Changes to a nanobody against SecB

The target is the protein-export chaperone SecB from Micrococcaceae: MPKSQPELRELAARVAGSANLLDVRMLKTTVEHRGFPSGEYPMTYTLDIQPSAQFNEERHSLVVTSDFRMDMGEVMGDDRDGDVSEIATLEFTYVALFDTPQGVTFEADELNSFGATTGIFSIYPYAREYVQDMTGRLGLPPLTLDVYRVPASVNVQNNEADS

The starting nanobody, numbered sequentially along its chain: QVQLVESGGGLVQSGDSLRLSCTASGRISEFLAIGWYRQAPGKRRELVADILLFGYLNYADSVKGRFTISRDNTKDTVYLQMNSLKPEDTAVYYCNAERMYTGTEYWGKGTQVTVSS

This is the structural model for those sequences.
């Protein structure tokens, strides 16, 4: 079952109390113009965010990787629920590196909750800046992403070790 | 799959230097971390030095100031320069890399470093 916002925050708290943000960098990005807006209709977008948290006890490394996919479109006609003409797709990845104290360990659900909350909160301002910049480069109206709100339910991918 | 091959180990005297190399069969720039662990007889394996994302470096306290980790991404090789070696540095040194997303770790077969008094 997906976790609620309060549940996620409670599970993340021990990790968040031990972690200090060191750096955030973009790892990769792909930008594709799919079409050109007419300018007659409002723009709309969807944003998908997939966090992944990794912790190595021996290395004391805590890393959150967040994959973003944004699909931008123009709503055709007078109905905002109508057909959407595809304008652009942005796919990009940011990574946050955190420092942790010696000797700490974390449970998988604590790490997953951290990734879905503090991890994304740490990365999101960078994503906001990138989207605003890239919409300008694409010749679209600049888009400033709103505050990040944890979805009502979230699955954070738990990566398994390779054999 | 990624393979890690160490080289540069050997027998040296206290105070000498050695340089270890680890060559990866894949691009080392794509790893979350790459570096060196060591294990002495009868002791637990310990992190010696690694390079994390963005070039952050970690060193064990016992080797700070004596060992230097570096990499050459064009050769997919990470180096450990070990200066002022002590008998306590005697161990099998293992190259290790950790993949992003999956957390998969890859290990070399190890290279022996022996430091005599």
């Amino acid at each position: 079952m997906p976790k609620s916002q309060p549940e996620l925050r409670e599970l993340a708290a021990r990790v968040a109390g031990s972690a200090n943000l060191l750096d955030v960098r973009m790892l990769k990005t792909t930008v594709e113009h799919r079409g050109f807006p007419s300018g007659e209709y409002p723009m709309t977008y969807t944003l998908d965010i997939q966090p992944s948290a990794q912790f190595n006890e021996e290395r004391h490394s805590l890393v959150v990787t967040s994959d973003f996919r944004m699909d931008m479109g123009e709503v055709m006609g007078d109905d905002r629920d109508g057909d959407v003409s595809e304008i652009a797709t942005l796919e990009f990845t940011y990574v946050a590196l955190f420092d942790t104290p010696q000797g700490v360990t974390f449970e998988a659900d604590e790490l997953n909750s951290f990734g879905a909350t503090t991890g994304i909160f740490s990365i999101y301002p960078y994503a906001r800046e990138y989207v605003q910049d890239m919409t300008g480069r694409l010749g679209l109206p600049p888009l400033t992403l709103d505050v990040y709100r944890v979805p009502a339910s979230v699955n954070v991918q738990n990566n398994e070790a390779d054999s | 799959q990624v393979q890690l091959v160490e080289s540069g180990g050997g027998l040296v005297q206290s105070g000498d230097s050695l340089r270890l190399s680890c060559t990866a069969s894949g691009r080392i720039s794509e790893f979350l971390a790459i570096g060196w662990y060591r294990q002495a007889p009868g002791k637990r394996r310990e992190l010696v030095a690694d390079i994390l994302l963005f070039g952050y470096l970690n060193y064990a306290d016992s080797v700070k100031g004596r060992f230097t980790i570096s990499r050459d991404n064009t050769k997919d090789t990470v180096y450990l320069q070990m200066n002022s070696l002590k008998p306590e540095d005697t161990a099998v040194y293992y190259c290790n890399a950790e993949r992003m997303y999956t957390g998969t770790e890859y290990w070399g077969k190890g290279t022996q470093v022996t430091v005599s008094s």

All structures and binding effects described here are predicted by computation rather than measured in a laboratory.

The predicted binding call for L32R/T102G against the target is a large loss. In the starting binder, L32 of CDR1 rests on target V63, a hydrophobic strand residue, while T102 of CDR3 only grazes target Q54. The variant yields no reliable pose. A charge beside valine and a more flexible CDR3 are both plausible costs.

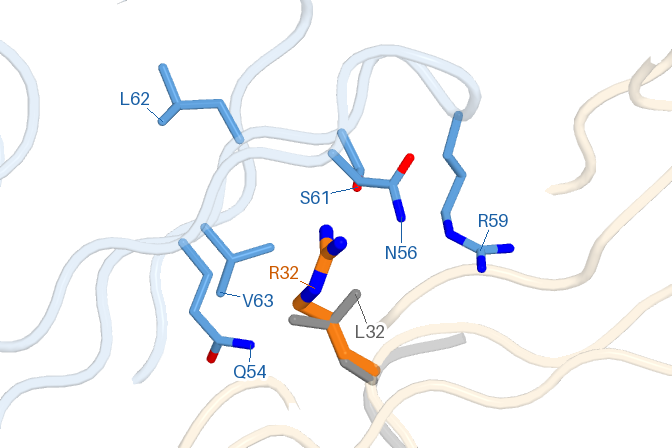
L32R is laid onto the earlier design's pose near target Q54, S61 and V63, with the old side chain gray, the new one orange and target residues blue. Here and below, any dashes link polar atoms that lie close in one sampled model; the text follows the consensus of the predictions, so the two can differ.

Honestly, the L32F/E105N mutant looks like a step backward in the predictions. The phenylalanine keeps target V63 and also reaches S61 and L97, but binder L53 loses its own contact with V63, which may reflect crowding. In CDR3, E105N removes a negative charge near target R59. The starting design remains the current lead.

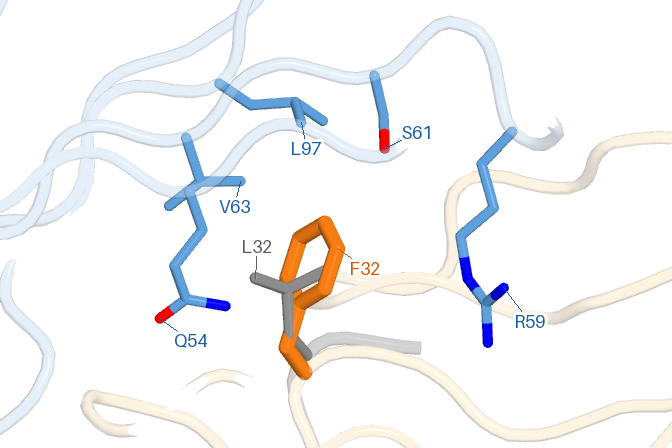
L32F is shown with target S61, V63 and L97.

M100L/Y101R/Y106V — predicted call: better. In CDR3, the binder's Y101 hydrogen-bonds to target D67; arginine makes this a salt bridge, keeps the backbone bond to Q54 and packs against S52 and T65. That charge pairing is a likely source of the gain, though it is not tested alone. Binder L100 sits more loosely on target L27 and V95 than methionine does, and position 106 makes no lasting contact either way. All three changes carry forward into the current lead.

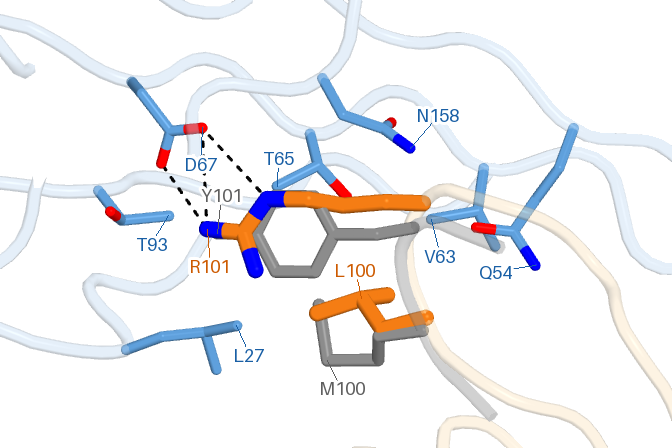
Y101R and M100L are shown with target L27, Q54, T65 and D67.

E98Y/R99N/G103S is evaluated for its effect on binding, and the computed call is unfavorable. In CDR3, tyrosine at 98 still hydrogen-bonds to target N56 but cannot keep glutamate's salt bridge with R59. Position 99 loses its backbone bond to target Q54, and the pose shifts. Binder S103 gains a bond to Q54, which apparently does not make up for the disrupted polar network.

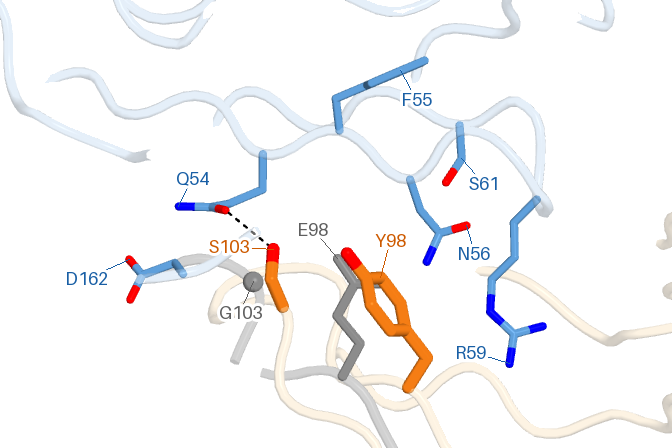
E98Y and G103S are shown with target Q54, N56, R59 and D162.

As a variant of the current lead, D50S/L100R is predicted to be a much weaker binder. Binder D50, in CDR2, forms a salt bridge with R59 on a target helix, and the neutral serine hardly reaches that arginine. Binder R100 packs on target L27 and bonds to Q54 through its backbone, but its charge finds no partner on this largely hydrophobic patch. Either change could be costly.

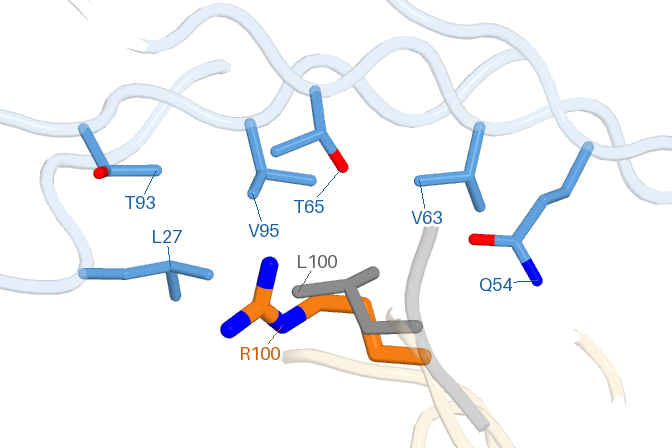
L100R is shown with target L27, Q54 and V95.

The predicted binding call for L100F/G103Y is a loss. Phenylalanine at binder position 100 packs on target V95, and tyrosine at 103 reaches N159, E160 and A161 near the target's C-terminus. Binder R101 loses its contact with target S52. The contacts do not clearly explain the result, since both new rings find something to touch.

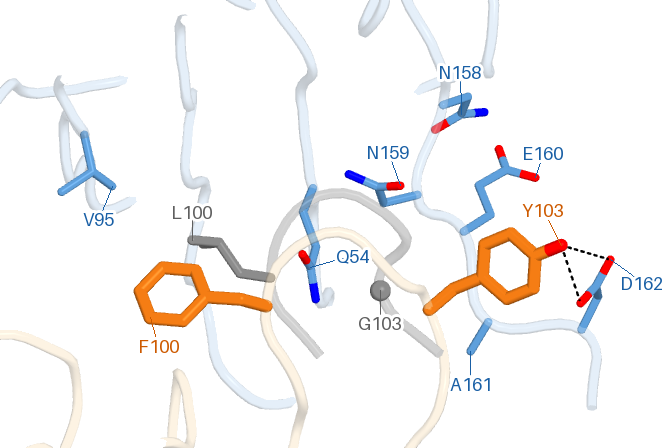
G103Y and L100F are shown with target V95, N159, E160 and A161.

Honestly, the R101S/T102I mutant looks like a big step backward in the modelling. Serine at binder position 101 gives up the salt bridge with target D67, the packing on S52 and T65, and the backbone bond to Q54. Isoleucine at 102 only brushes Q54, as threonine does. The loss of the long, positive side chain is therefore the likelier cause.

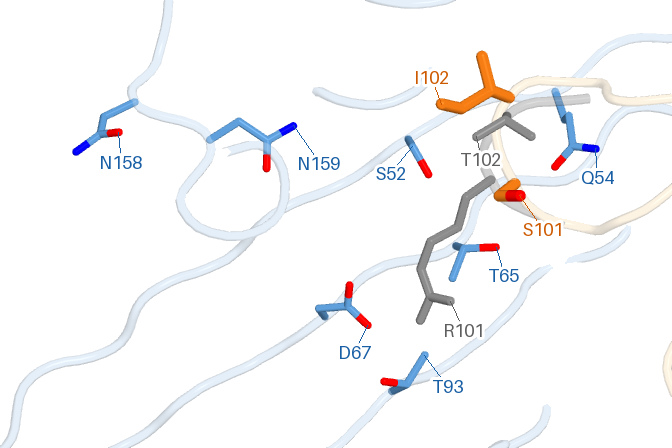
R101S and T102I are shown with target S52, Q54, T65 and D67.

N58K — predicted call: better. In the binder's CDR2, asparagine makes only glancing contact with target R59. The longer, positively charged lysine forms a salt bridge with target D99 and a hydrogen bond to the backbone of H60. Nearby, binder Y56 regains its hold on target L22, although binder R101 loses some packing. This change is made alone, so the gain belongs to it, probably through the new charge pair. K58 joins the current lead.

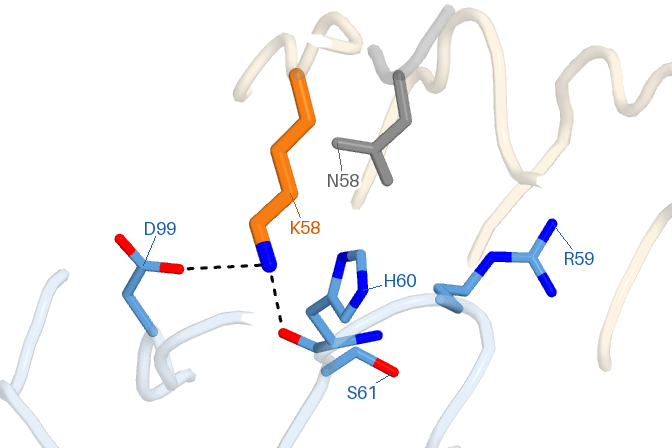
N58K is shown with target R59, H60 and D99.

L53D/Y56F is evaluated against the new lead, and the computed binding call is unfavorable. Both positions lie in CDR2. Aspartate at 53 gives up leucine's packing on target V95 and comes near R25 without forming a salt bridge. Phenylalanine at 56 still packs on target L22, D23 and L97, but lacks the hydroxyl and loses the hydrogen bond to the L22 backbone. Each change removes an interaction, and their shares cannot be separated.

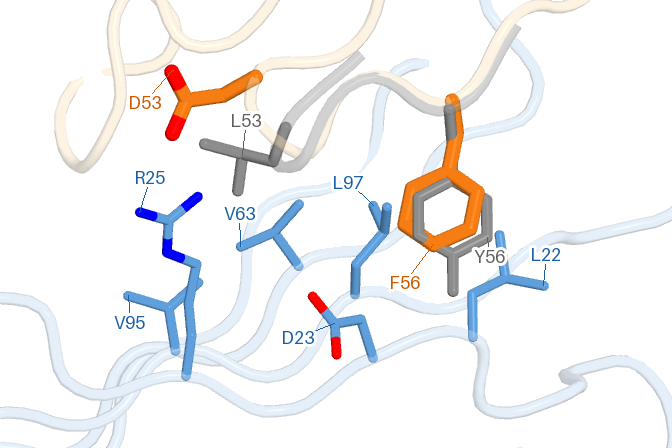
Y56F and L53D are shown with target L22, D23, R25, V95 and L97.

As a variant of the current lead, L100S is expected to be a far weaker binder. The binder's leucine lies lightly across target L27, Q54, V63, T65 and V95, whereas serine retains only a faint touch on Q54. With nothing else changed, the result suggests that even loose hydrophobic cover of these strands matters a great deal.

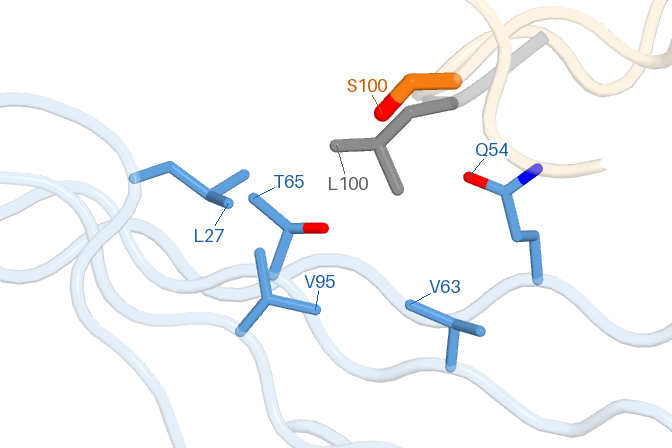
L100S is shown with target L27, Q54, V63, T65 and V95.

The predicted binding call for F54E/Y56P/E105K is a loss. Binder F54, in CDR2, lies on target D23, R25 and V95. Glutamate abandons that packing and makes no salt bridge with R25, perhaps because the equally negative D23 is close by. Proline at binder position 56 keeps its packing but loses the bond to the target L22 backbone, and lysine at 105 loses glutamate's hydrogen bond to target N56.

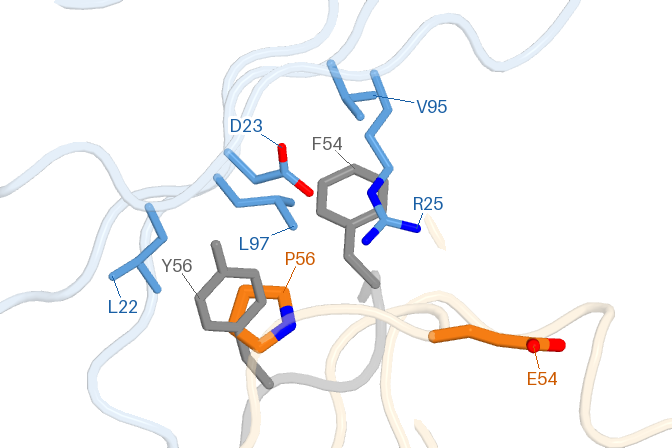
Y56P and F54E are shown with target L22, D23, R25, V95 and L97.

Honestly, the L100D/R101K mutant looks like a major step backward in the predictions. No dependable pose emerges, so there are no new contacts to read. Lysine preserves the positive charge that faces target D67, while aspartate puts a short, charged side chain where leucine covers target L27 and V95. Given the L100S result, position 100 is the stronger suspect.

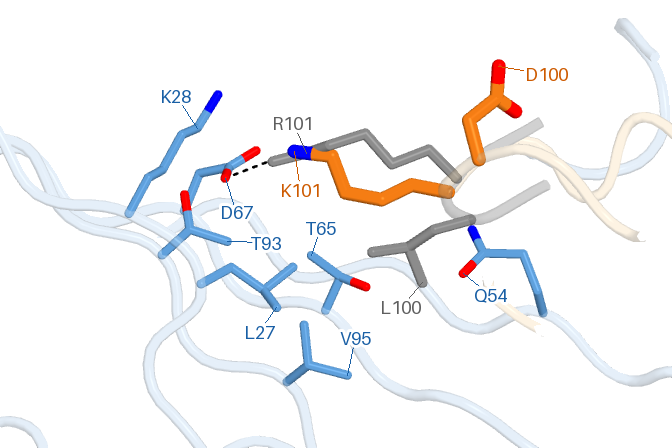
R101K and L100D are shown with target L27, D67 and V95.

I34F/F54V/E105G — predicted call: much worse. Valine at binder position 54 still meets target R25 but loses D23 and V95, so a small hydrophobic side chain appears unable to replace the ring. Binder Y56 also loses its bond to target L22 and its packing on D23, and glycine at 105 drops the bond to target N56. Position 34, in CDR1, scarcely touches the target either way, though added bulk could disturb the nanobody's core.

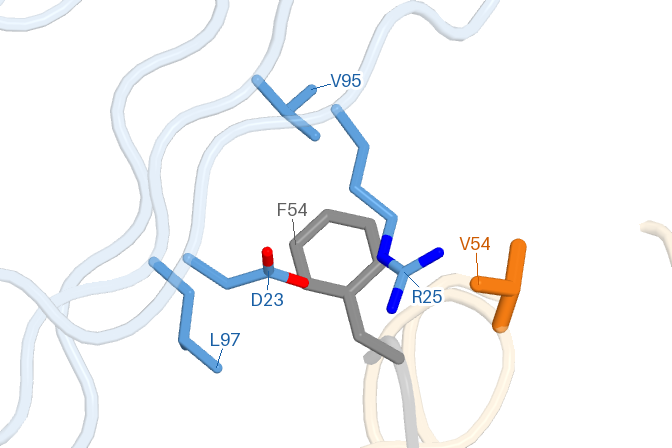
F54V is shown with target D23, R25, V95 and L97.

L53Y/F54Q/N96D is evaluated for binding, and the computed call is strongly unfavorable. Tyrosine at binder position 53 moves off target V95 onto D23, R25 and L97, while glutamine at 54 makes no stable contact. In CDR3, N96D turns a hydrogen bond with target R59 into a salt bridge. Neither the new charge pair nor the neighbouring ring seems to compensate for losing the binder's F54.

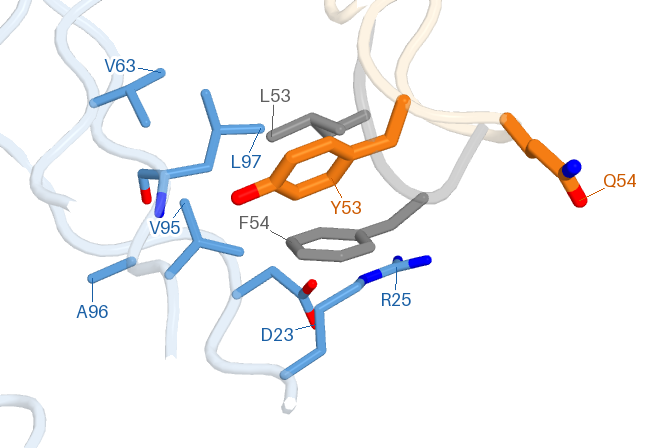
L53Y and F54Q are shown with target D23, R25, V95 and L97.

As a variant of the current lead, D50I/G103Y is modelled as a weaker binder. Isoleucine at 50 still packs on target R59 but cannot pair with its charge, and binder N96 loses its hydrogen bond to the same arginine. Tyrosine at 103 bonds to target S52 and packs on Q54 and N159. The weakened hold on R59 is a reasonable explanation, although G103Y is also present in an earlier loss and may contribute.

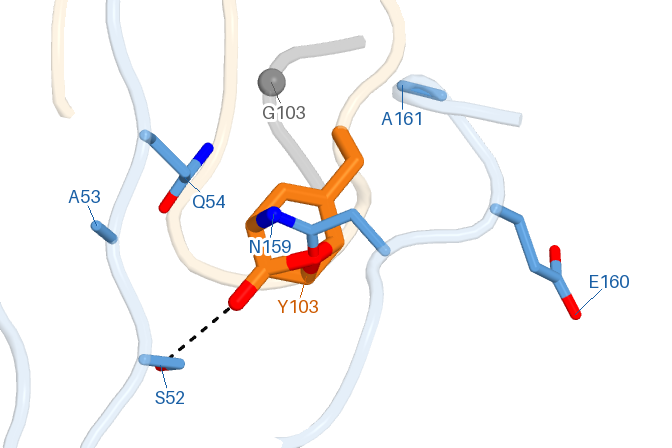
G103Y is shown with target S52, Q54 and N159.

The predicted binding call for F54W/T102S is a gain. Tryptophan keeps phenylalanine's contacts with target D23, R25 and V95 and extends to L97. Binder position 102 has no persistent target contact before or after, so the broader ring is the more likely contributor, though it is not isolated. Both changes carry forward.

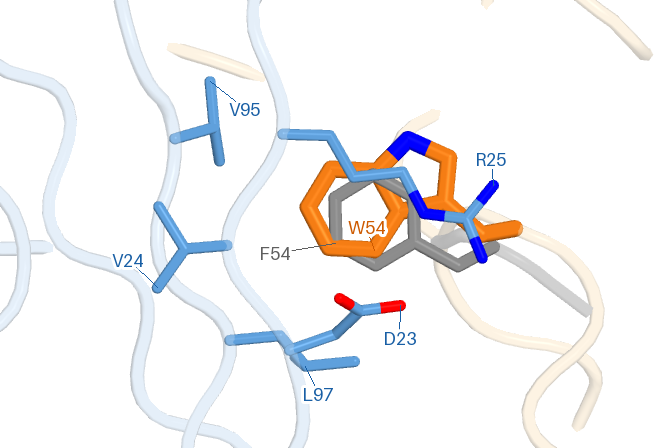
F54W is shown with target D23, R25, V95 and L97.

The best design overall carries F54W/N58K/M100L/Y101R/T102S/Y106V. It has a confidently modelled interface and is predicted to bind far better than the starting nanobody.

Its sequence is: QVQLVESGGGLVQSGDSLRLSCTASGRISEFLAIGWYRQAPGKRRELVADILLWGYLKYADSVKGRFTISRDNTKDTVYLQMNSLKPEDTAVYYCNAERLRSGTEVWGKGTQVTVSS

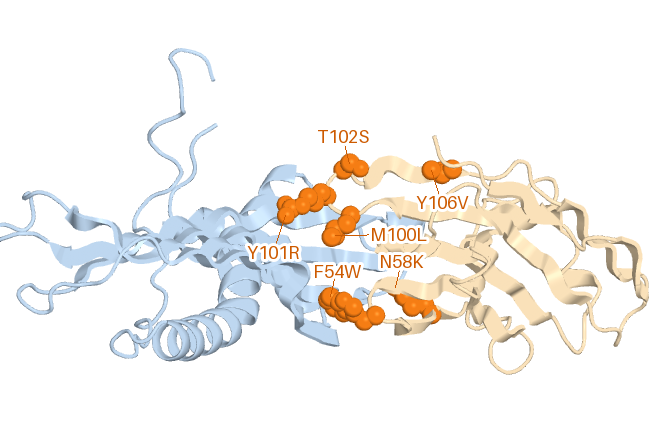
The whole final complex is shown with the target pale blue, the binder pale orange and the side chains that differ from the start as orange spheres.

The predictions favor a binder that covers SecB's hydrophobic strand residues and pairs with the charges around them. Binder position 54 does best with a large aromatic over target D23, R25, V95 and L97, beside a tyrosine at 56 that can hydrogen-bond to L22 and D23. Position 100 suits leucine or methionine over target L27 and V95, and the leucines at binder positions 32 and 53 cover target V63.

Among the charges, the predictions favor binder K58 against target D99 and binder R101 against target D67. Target R59 is held by the binder's acidic D50 and E98, with help from N96, while the CDR3 backbone at 99 and 101 bonds to target Q54. Framework Y37 and R45 meet target E58 and are never varied.

The changes to avoid are polar or charged side chains at binder position 100, small or polar ones at 54, and removal of the charges at 50, 98 or 101. Extra contacts from bulky residues at 32 or 103 bring no predicted gain in the combinations tried. Only N58K and L100S are tested alone, so the other preferences are inferences from combined changes.